Q: The target is a DUF1365 domain-containing protein from Hyphomicrobiales: MSLAFSYVLAGKGWADCSIEVDGAEMLMQVSHLSDAFDDLVRAVLSALTHGTTETAVFNDEPGTYRWRLTPSGEFLNIKITTYDDPFAREKDPSGYLSFDADCRLRTFAGAVLSAGQQLLIAHGEEGYMKQWKYPFPTAPLAQLKQALREK

The starting design is a 65-residue minibinder: MSEKERKERIEWMKEMNVNYPLGMDPPNYEKLSDEEVEEQLNLVIEYLKELKKSPNWDPLRLSRP

Predicted starting complex, target first:
């Protein structure tokens, strides 16, 4: 099983995000219309610590990517549905499933944590705020790191 | 649609600011019916989708000066 996750700032309130699991790949351009990375970190943390299905929303212009994270024991299903309408509700028939893959939950959580650590190294908290327009998600990443230390 | 949903759509269209690069005034959103807001939203969405196909597409050009 292979898994790769990347979230990097592209400047002026944009980010480039990619995910690959076992050859399935999705690339997303992400706008600061919402605090996308914080949303994903919190969703992953909750999926890891509570075992509940979680959602996260990334926005393009136009359009929305809706993540659905469904944990089951050691495993995680990741679905990403793409909507052209920025206000499409979950289960809106205009959405199409752009990514659907299974991975190990802790492997994905670790990849998201690593992406956060790389963002901090590259920009610092102040640099992240200046480029992304939202605070760096220091607290939820610290909580994610602590949760991953438990075995 | 609810008043919150209507407001969110109008604010989103204002943020996209698609009329600015065209040198045009935006619609008077407050006078539109709910159906007209939805129609305008779809036009903005389709316009942005067409812009993204351009070889010169730059997502940052929609920013206000």
């Amino acid at each position: 099983m292979s898994l790769a996750f990347s979230y990097v700032l592209a400047g002026k309130g944009w980010a480039d995000c990619s995910i690959e699991v076992d050859g399935a790949e999705m690339l997303m351009q992400v706008s600061h219309l919402s605090d996308a990375f914080d949303d994903l970190v919190r969703a992953v943390l909750s999926a890891l610590t509570h075992g509940t299905t979680e959602t996260a929303v990334f926005n393009d212009e136009p359009g929305t990517y809706r993540w659905r994270l469904t944990p089951s024991g050691e495993f995680l299903n990741i679905k990403i549905t793409t909507y052209d309408d920025p206000f499409a509700r979950e289960k809106d028939p205009s959405g199409y499933l752009s990514f659907d893959a299974d991975c190990r939950l802790r492997t994905f959580a670790g990849a998201v944590l690593s992406a956060g650590q790389q963002l901090l190294i590259a920009h610092g908290e102040e640099g992240y705020m200046k480029q992304w327009k939202y605070p760096f998600p220091t607290a939820p990443l610290a909580q994610l790191k602590q949760a991953l230390r438990e075995k | 649609m609810s008043e919150k949903e209507r407001k969110e759509r109008i604010e989103w269209m204002k943020e996209m600011n698609v009329n600015y690069p065209l040198g045009m005034d935006p619609p008077n959103y407050e006078k539109l019916s709910d159906e007209e807001v939805e129609e305008q939203l779809n036009l903005v969405i389709e316009y942005l989708k067409e812009l993204k196909k351009s070889p010169n597409w730059d997502p940052l050009r929609l920013s206000r000066p």

How does it sit?

A: Its first two helices gather around the target's P62, P86 and F87, all touched by binder W12. Binder K49 and K52 form salt bridges with target D84 and D60, while the third helix rests against target K12 and W14. All structures and binding effects here are computed, and only experiments could confirm them.

Q: Binder E8, in helix 1, grazes target F87. Is E8R a neutral swap for binding?

A: Yes, it is predicted to be neutral. Arginine lies against target F87 but brings its positive charge near target R89, so the effects may cancel. The starting design remains the baseline.

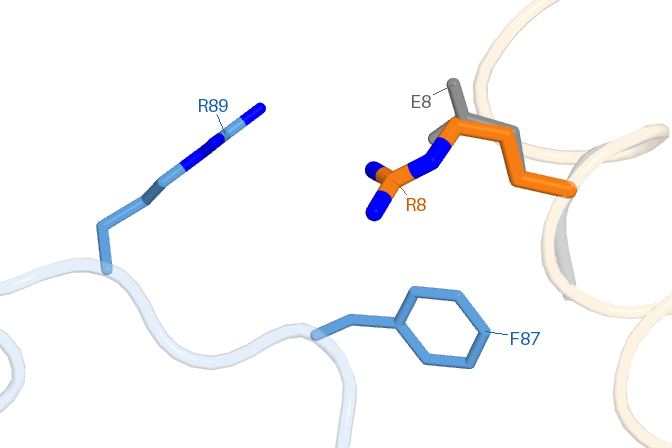
E8R beside target F87 and R89, with the old side chain gray, the new one orange and target residues blue. Here and below, any dashes link polar atoms that lie close in one sampled model; the text goes by what most predictions agree on, which may be fewer bonds.

Q: Binder W12, in helix 1, contacts target P62, P86 and F87. Would binding be better or worse after W12L?

A: Worse, by prediction, so W12 stays. This candidate has no reliable modelled placement. Leucine may be too small to span the surface that tryptophan covers.

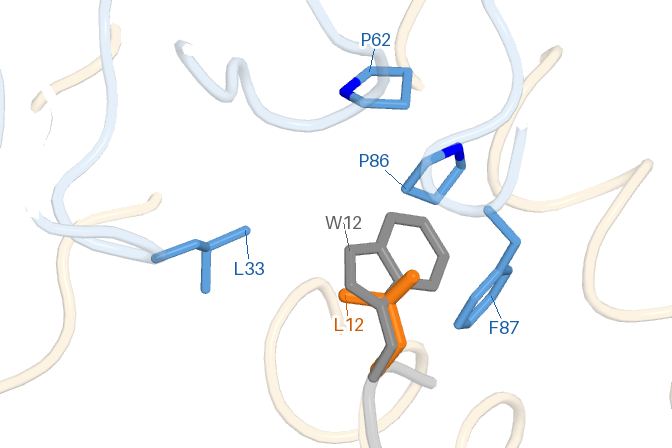
W12L with target L33, P62, P86 and F87.

Q: Binder E15 in helix 1 touches target L33, binder S33 in a loop has no stable contact, and binder L60 in helix 3 meets target K12 and W14. Do E15L, S33P and L60I together weaken or strengthen binding?

A: They greatly strengthen predicted binding, and this candidate becomes the baseline. I60 keeps leucine's partners, adds target A10 and makes a backbone hydrogen bond to target K12. L15 only brushes target L33, and P33 has no lasting contact. Elsewhere, binder E8 settles against target F87, binder Y20 hydrogen-bonds to target E61, and binder M16 leaves target L33. The binder may seat better overall, but no single swap can be credited.

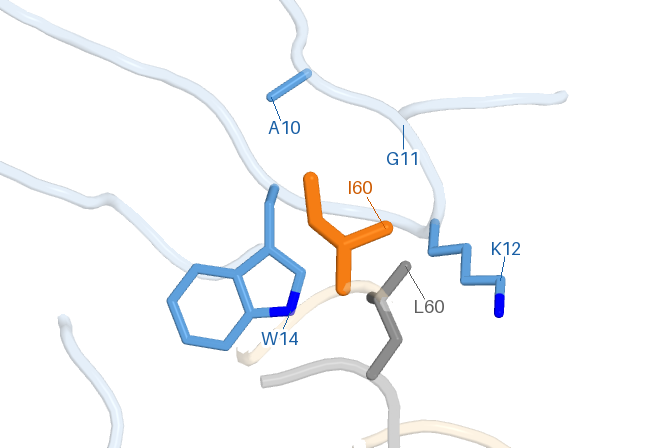
L60I with target A10, G11, K12 and W14.

Q: Binder N28 sits in a loop with no regular target partner. After N28E, does the binder attach better?

A: No, it is expected to attach about as before, so the baseline stands. Glutamate finds no partner either. Binder E8 loses target F87 and binder R64 loses its hydrogen bond to target H32, apparently at little cost.

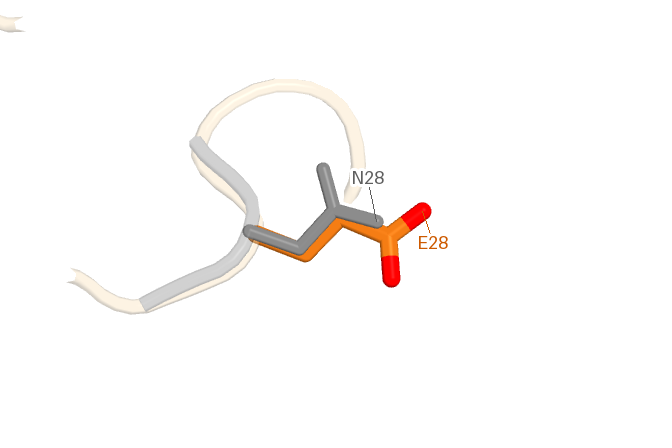
N28E, with no target residue close enough to draw.

Q: Binder K14, in helix 1, also lacks a stable contact. Is K14R neutral?

A: Yes, computed binding is similar, and the swap is left out. Arginine preserves the charge and stays off the target, which may explain this, although binder L15 now rests against target L33.

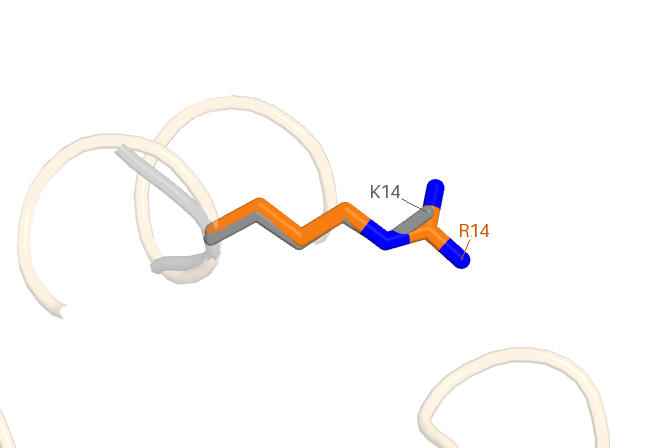
K14R, with no target residue in drawing range.

Q: Binder N19, in helix 1, skims target E61. Would N19L bind better or worse?

A: Neither, it is predicted to be similar, so N19 stays. Leucine also just skims that glutamate, probably too lightly to matter.

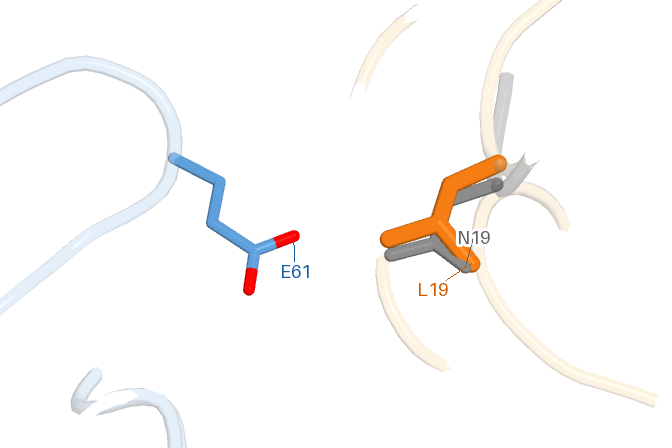
N19L beside target E61.

Q: Binder M16 in helix 1 touches target E61, and binder S63 in helix 3 hydrogen-bonds to target W14. The binder's loop residue R64 lies on W14 too, hydrogen-bonds to target S31, H32 and the K12 backbone, and forms a salt bridge with E61. Do M16Y, S63V and R64Y weaken or strengthen binding?

A: They weaken it in the prediction and are dropped. Both tyrosines hydrogen-bond to target E61, but V63 disengages and the arginine's wider network disappears. Binder Y20 also loses target E61, and binder E8 loses target F87. Losing those polar links is a plausible cause, though the swaps cannot be separated.

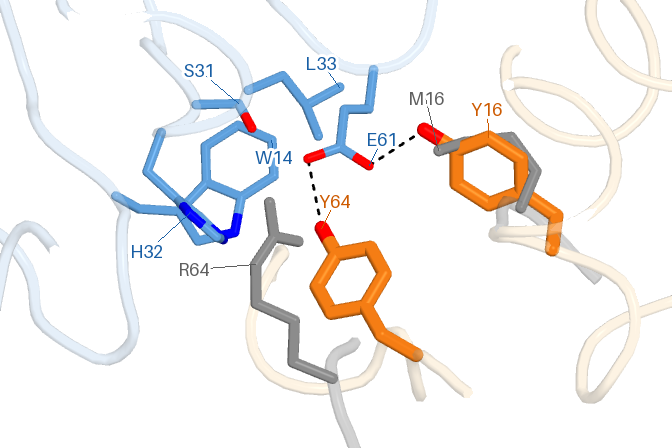
R64Y and M16Y with target W14, S31, H32, L33 and E61, the old binder overlaid on the new pose.

Q: Binder P59, in helix 3, rests on target W14. Does the binder attach better after P59E?

A: Yes, it is predicted to attach far better, making this the baseline. E59 itself has no steady partner. Instead, binder W57 meets target W14 and hydrogen-bonds to target Q29, while binder R61 gains a backbone hydrogen bond to W14. Binder I60 gives up target A10 and K12. Removing proline's backbone constraint may let this segment settle differently against the target's strands.

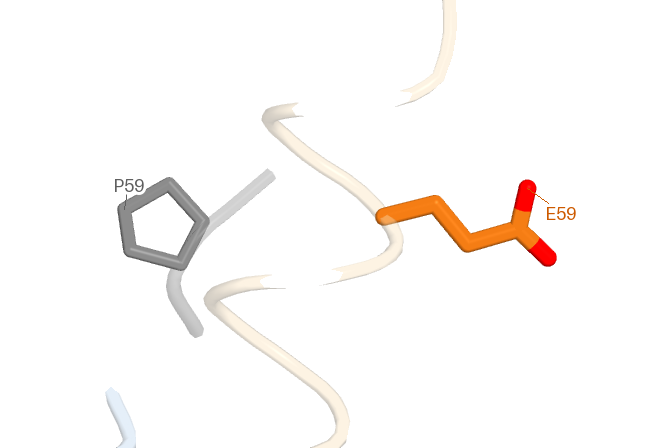
P59E, with the old binder overlaid on the new pose and no target residue near enough to draw.

Q: Binder N17, in helix 1, makes no lasting target contact. Is N17H a neutral change?

A: Yes, neutral as modelled, and the baseline is unchanged. Histidine also stays unengaged, which likely explains it. Binder R64 stops leaning on target K12 without evident penalty.

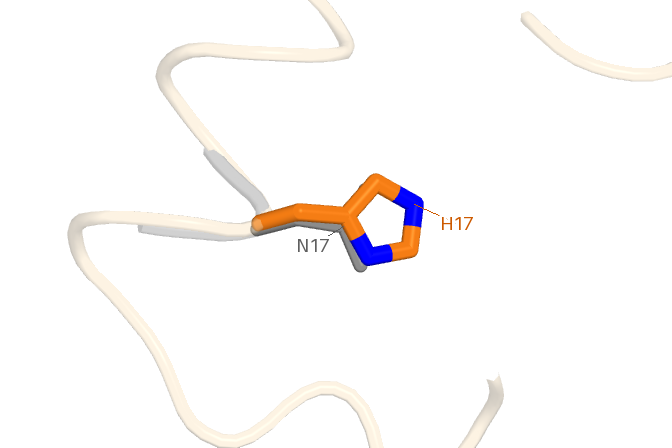
N17H, with no target residue close enough to show.

Q: The binder's loop residue Y20 touches and hydrogen-bonds to target E61. In helix 2, binder K49 and K52 pair with target D84 and D60. Would binding be better or worse after Y20I, K49H and K52Y?

A: Far worse, the prediction says, so none is kept. I20 touches target E61 without the hydrogen bond. H49 and Y52 both reach target P62 and hydrogen-bond to the target backbone, at D84 and E61 respectively, but the salt bridges are gone. This acidic patch may prefer positive side chains, although the change at binder position 20 could also contribute.

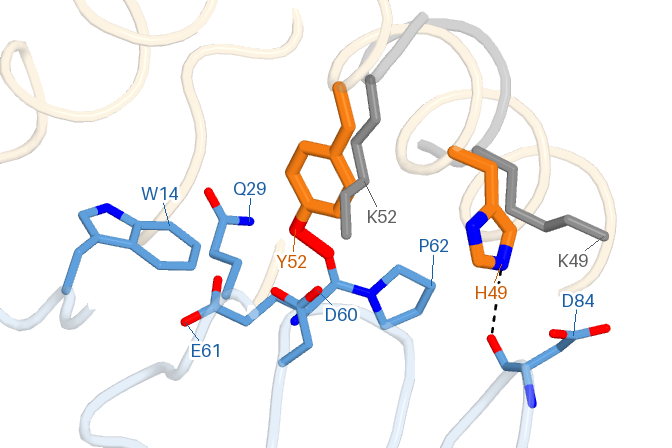
K52Y and K49H with target W14, Q29, D60, E61, P62 and D84.

Q: Take binder Y20 alone, with its hydrogen bond to target E61. Does Y20W weaken or strengthen binding?

A: Neither, predicted binding holds steady, and Y20 remains. Tryptophan keeps the hydrogen bond and also reaches target W14. Either aromatic donor seems to serve, with no clear reward for the extra contact.

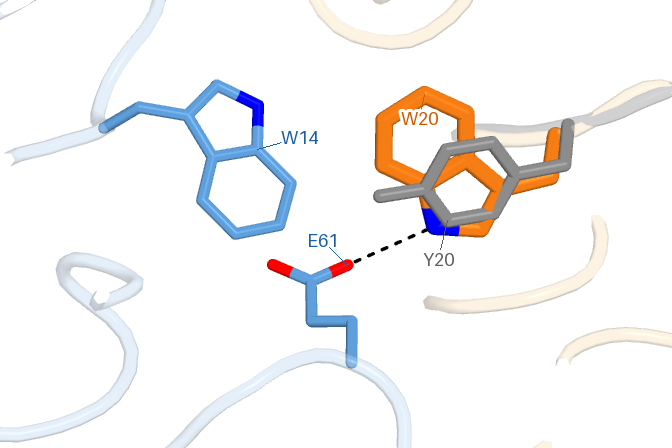
Y20W with target W14 and E61.

Q: Binder N42, in helix 2, has no consistent target contact. Does N42H make the binder attach better?

A: No, the computed attachment is about the same, so the baseline holds. Histidine makes no stable contact either, suggesting this position contributes little to the interface.

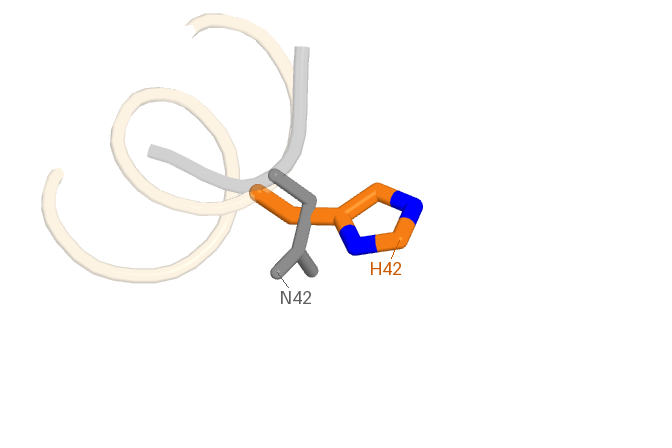
N42H, with no target residue near enough to appear.

Q: In helix 1, binder R9 lies against target F87, and binder W12 covers target P62, P86 and F87. Binder L62, in helix 3, touches target G11. Are R9W, W12M and L62K neutral together?

A: No, they are predicted to be highly detrimental and are discarded. W9 contacts target F87 and R89, while K62 shifts to target A10. M12 meets target L33, P86 and F87 but misses P62. Losing tryptophan at position 12 is a likely contributor, given W12L, but the other swaps may share the blame.

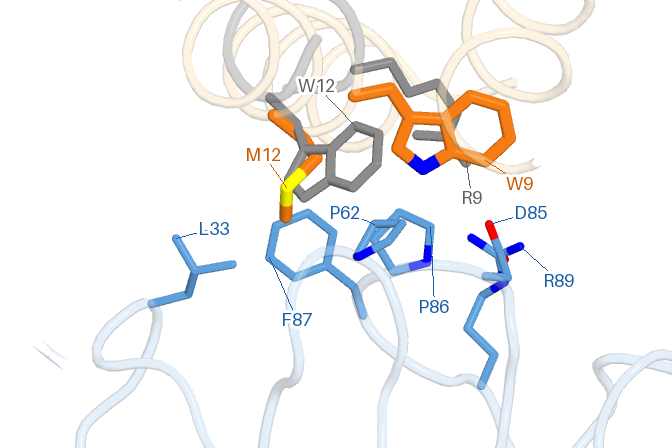
W12M and R9W with target L33, P62, D85, P86, F87 and R89.

Q: Binder L15 in helix 1 brushes target L33, binder K52 in helix 2 pairs with target D60, and binder D58 in helix 3 hydrogen-bonds to target Q29. Would a candidate with L15Y, K52L and D58E bind better or worse?

A: Much worse, as modelled, so the baseline stays. Y15 rests on target L33 and hydrogen-bonds to target H32 and E61, and E58 retains the link to target Q29. L52 loses the salt bridge and only grazes target E61 and P62. That lost charge pair may matter, though it is again not isolated.

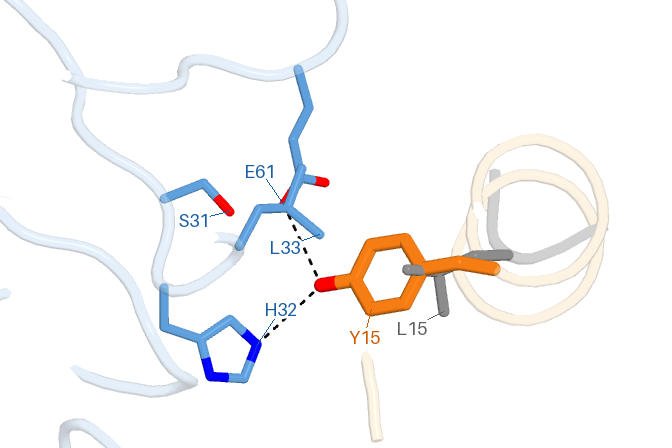
L15Y with target S31, H32, L33 and E61.

Q: Binder E8 and W12 share target F87, with W12 also on target P62 and P86, and binder L62 sits against target G11. Do E8M, W12I and L62Y weaken or strengthen binding?

A: They sharply weaken predicted binding and are not kept. M8 retains target F87, and Y62 moves to target A10 and W14. I12 holds target P86 and F87 but loses P62. This again fits a need for a broad ring at position 12, without ruling out harm from the other swaps.

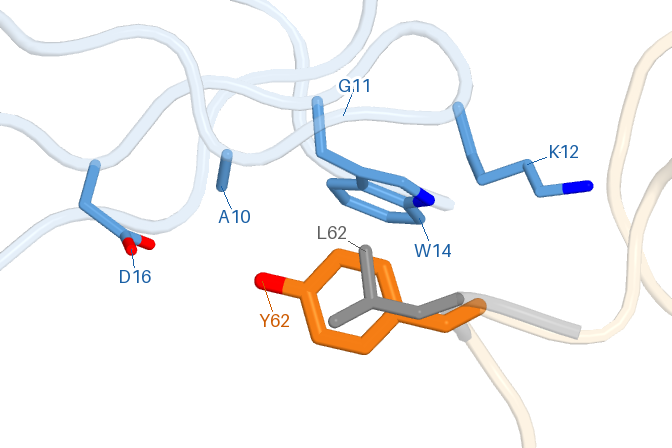
L62Y with target A10, G11, K12, W14 and D16.

Q: In helix 1, binder E5 forms a salt bridge with target R89, and binder L15 skims target L33. In helix 3, binder R61 contacts target W14 and Q29 and pairs with target D16. After E5D, L15Y and R61L, does the binder attach better?

A: No, it is expected to attach far less well, leaving the baseline in place. The shorter D5 hardly reaches target R89, while Y15 meets target L33 and hydrogen-bonds to target E61. L61 still touches target W14 but loses the backbone hydrogen bond there and the D16 salt bridge. Binder W57 also lets go of target W14 and Q29. Lost charge pairs and a loosened helix 3 could both contribute.

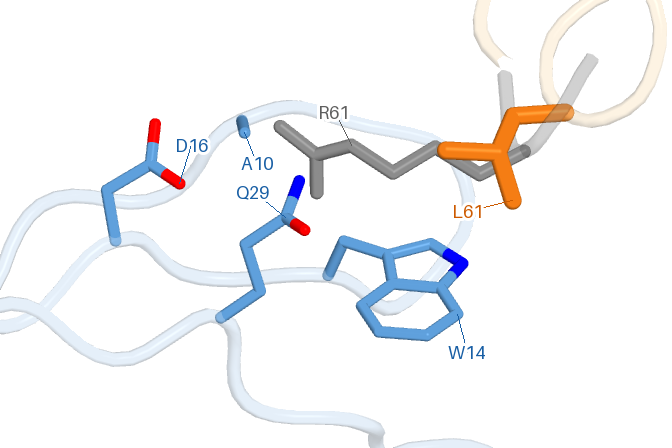
R61L with target A10, W14, D16 and Q29.

Q: Which design comes out best overall?

A: The one carrying E15L, S33P, P59E and L60I. It has a confidently modelled interface and is predicted to bind far better than the start: MSEKERKERIEWMKLMNVNYPLGMDPPNYEKLPDEEVEEQLNLVIEYLKELKKSPNWDEIRLSRP

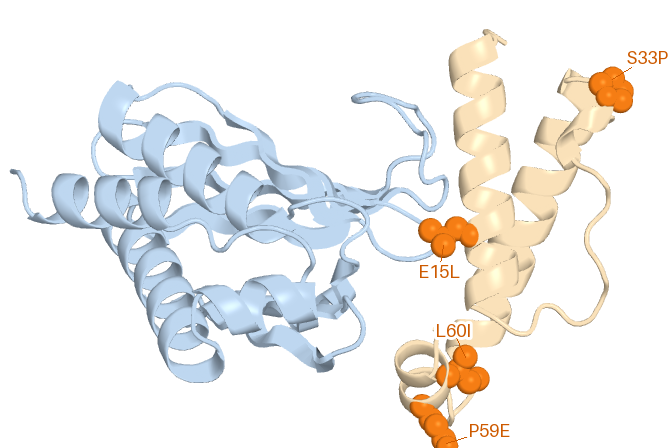
The whole final complex, with the target pale blue, the binder pale orange and side chains that differ from the start as orange spheres.

Q: What does this target want from a binder?

A: The predictions favor nonpolar cover over target P62, P86 and F87, centered on tryptophan at binder position 12 and supported by binder L41, I45 and L48. Around it, they favor long, complementary charged side chains: binder E5, K49, K52, R61 and R64 face target R89, D84, D60, D16 and E61 respectively, though the evidence for these comes from combined swaps. Binder position 20 suits an aromatic hydrogen-bond donor toward target E61.

In helix 3, they favor glutamate over proline at position 59, with binder W57 and R61 engaging target W14 and Q29. They argue against shrinking binder W12 or trading salt bridges for uncharged contacts, and show little gain from the swaps at binder positions 14, 17, 19, 28 and 42.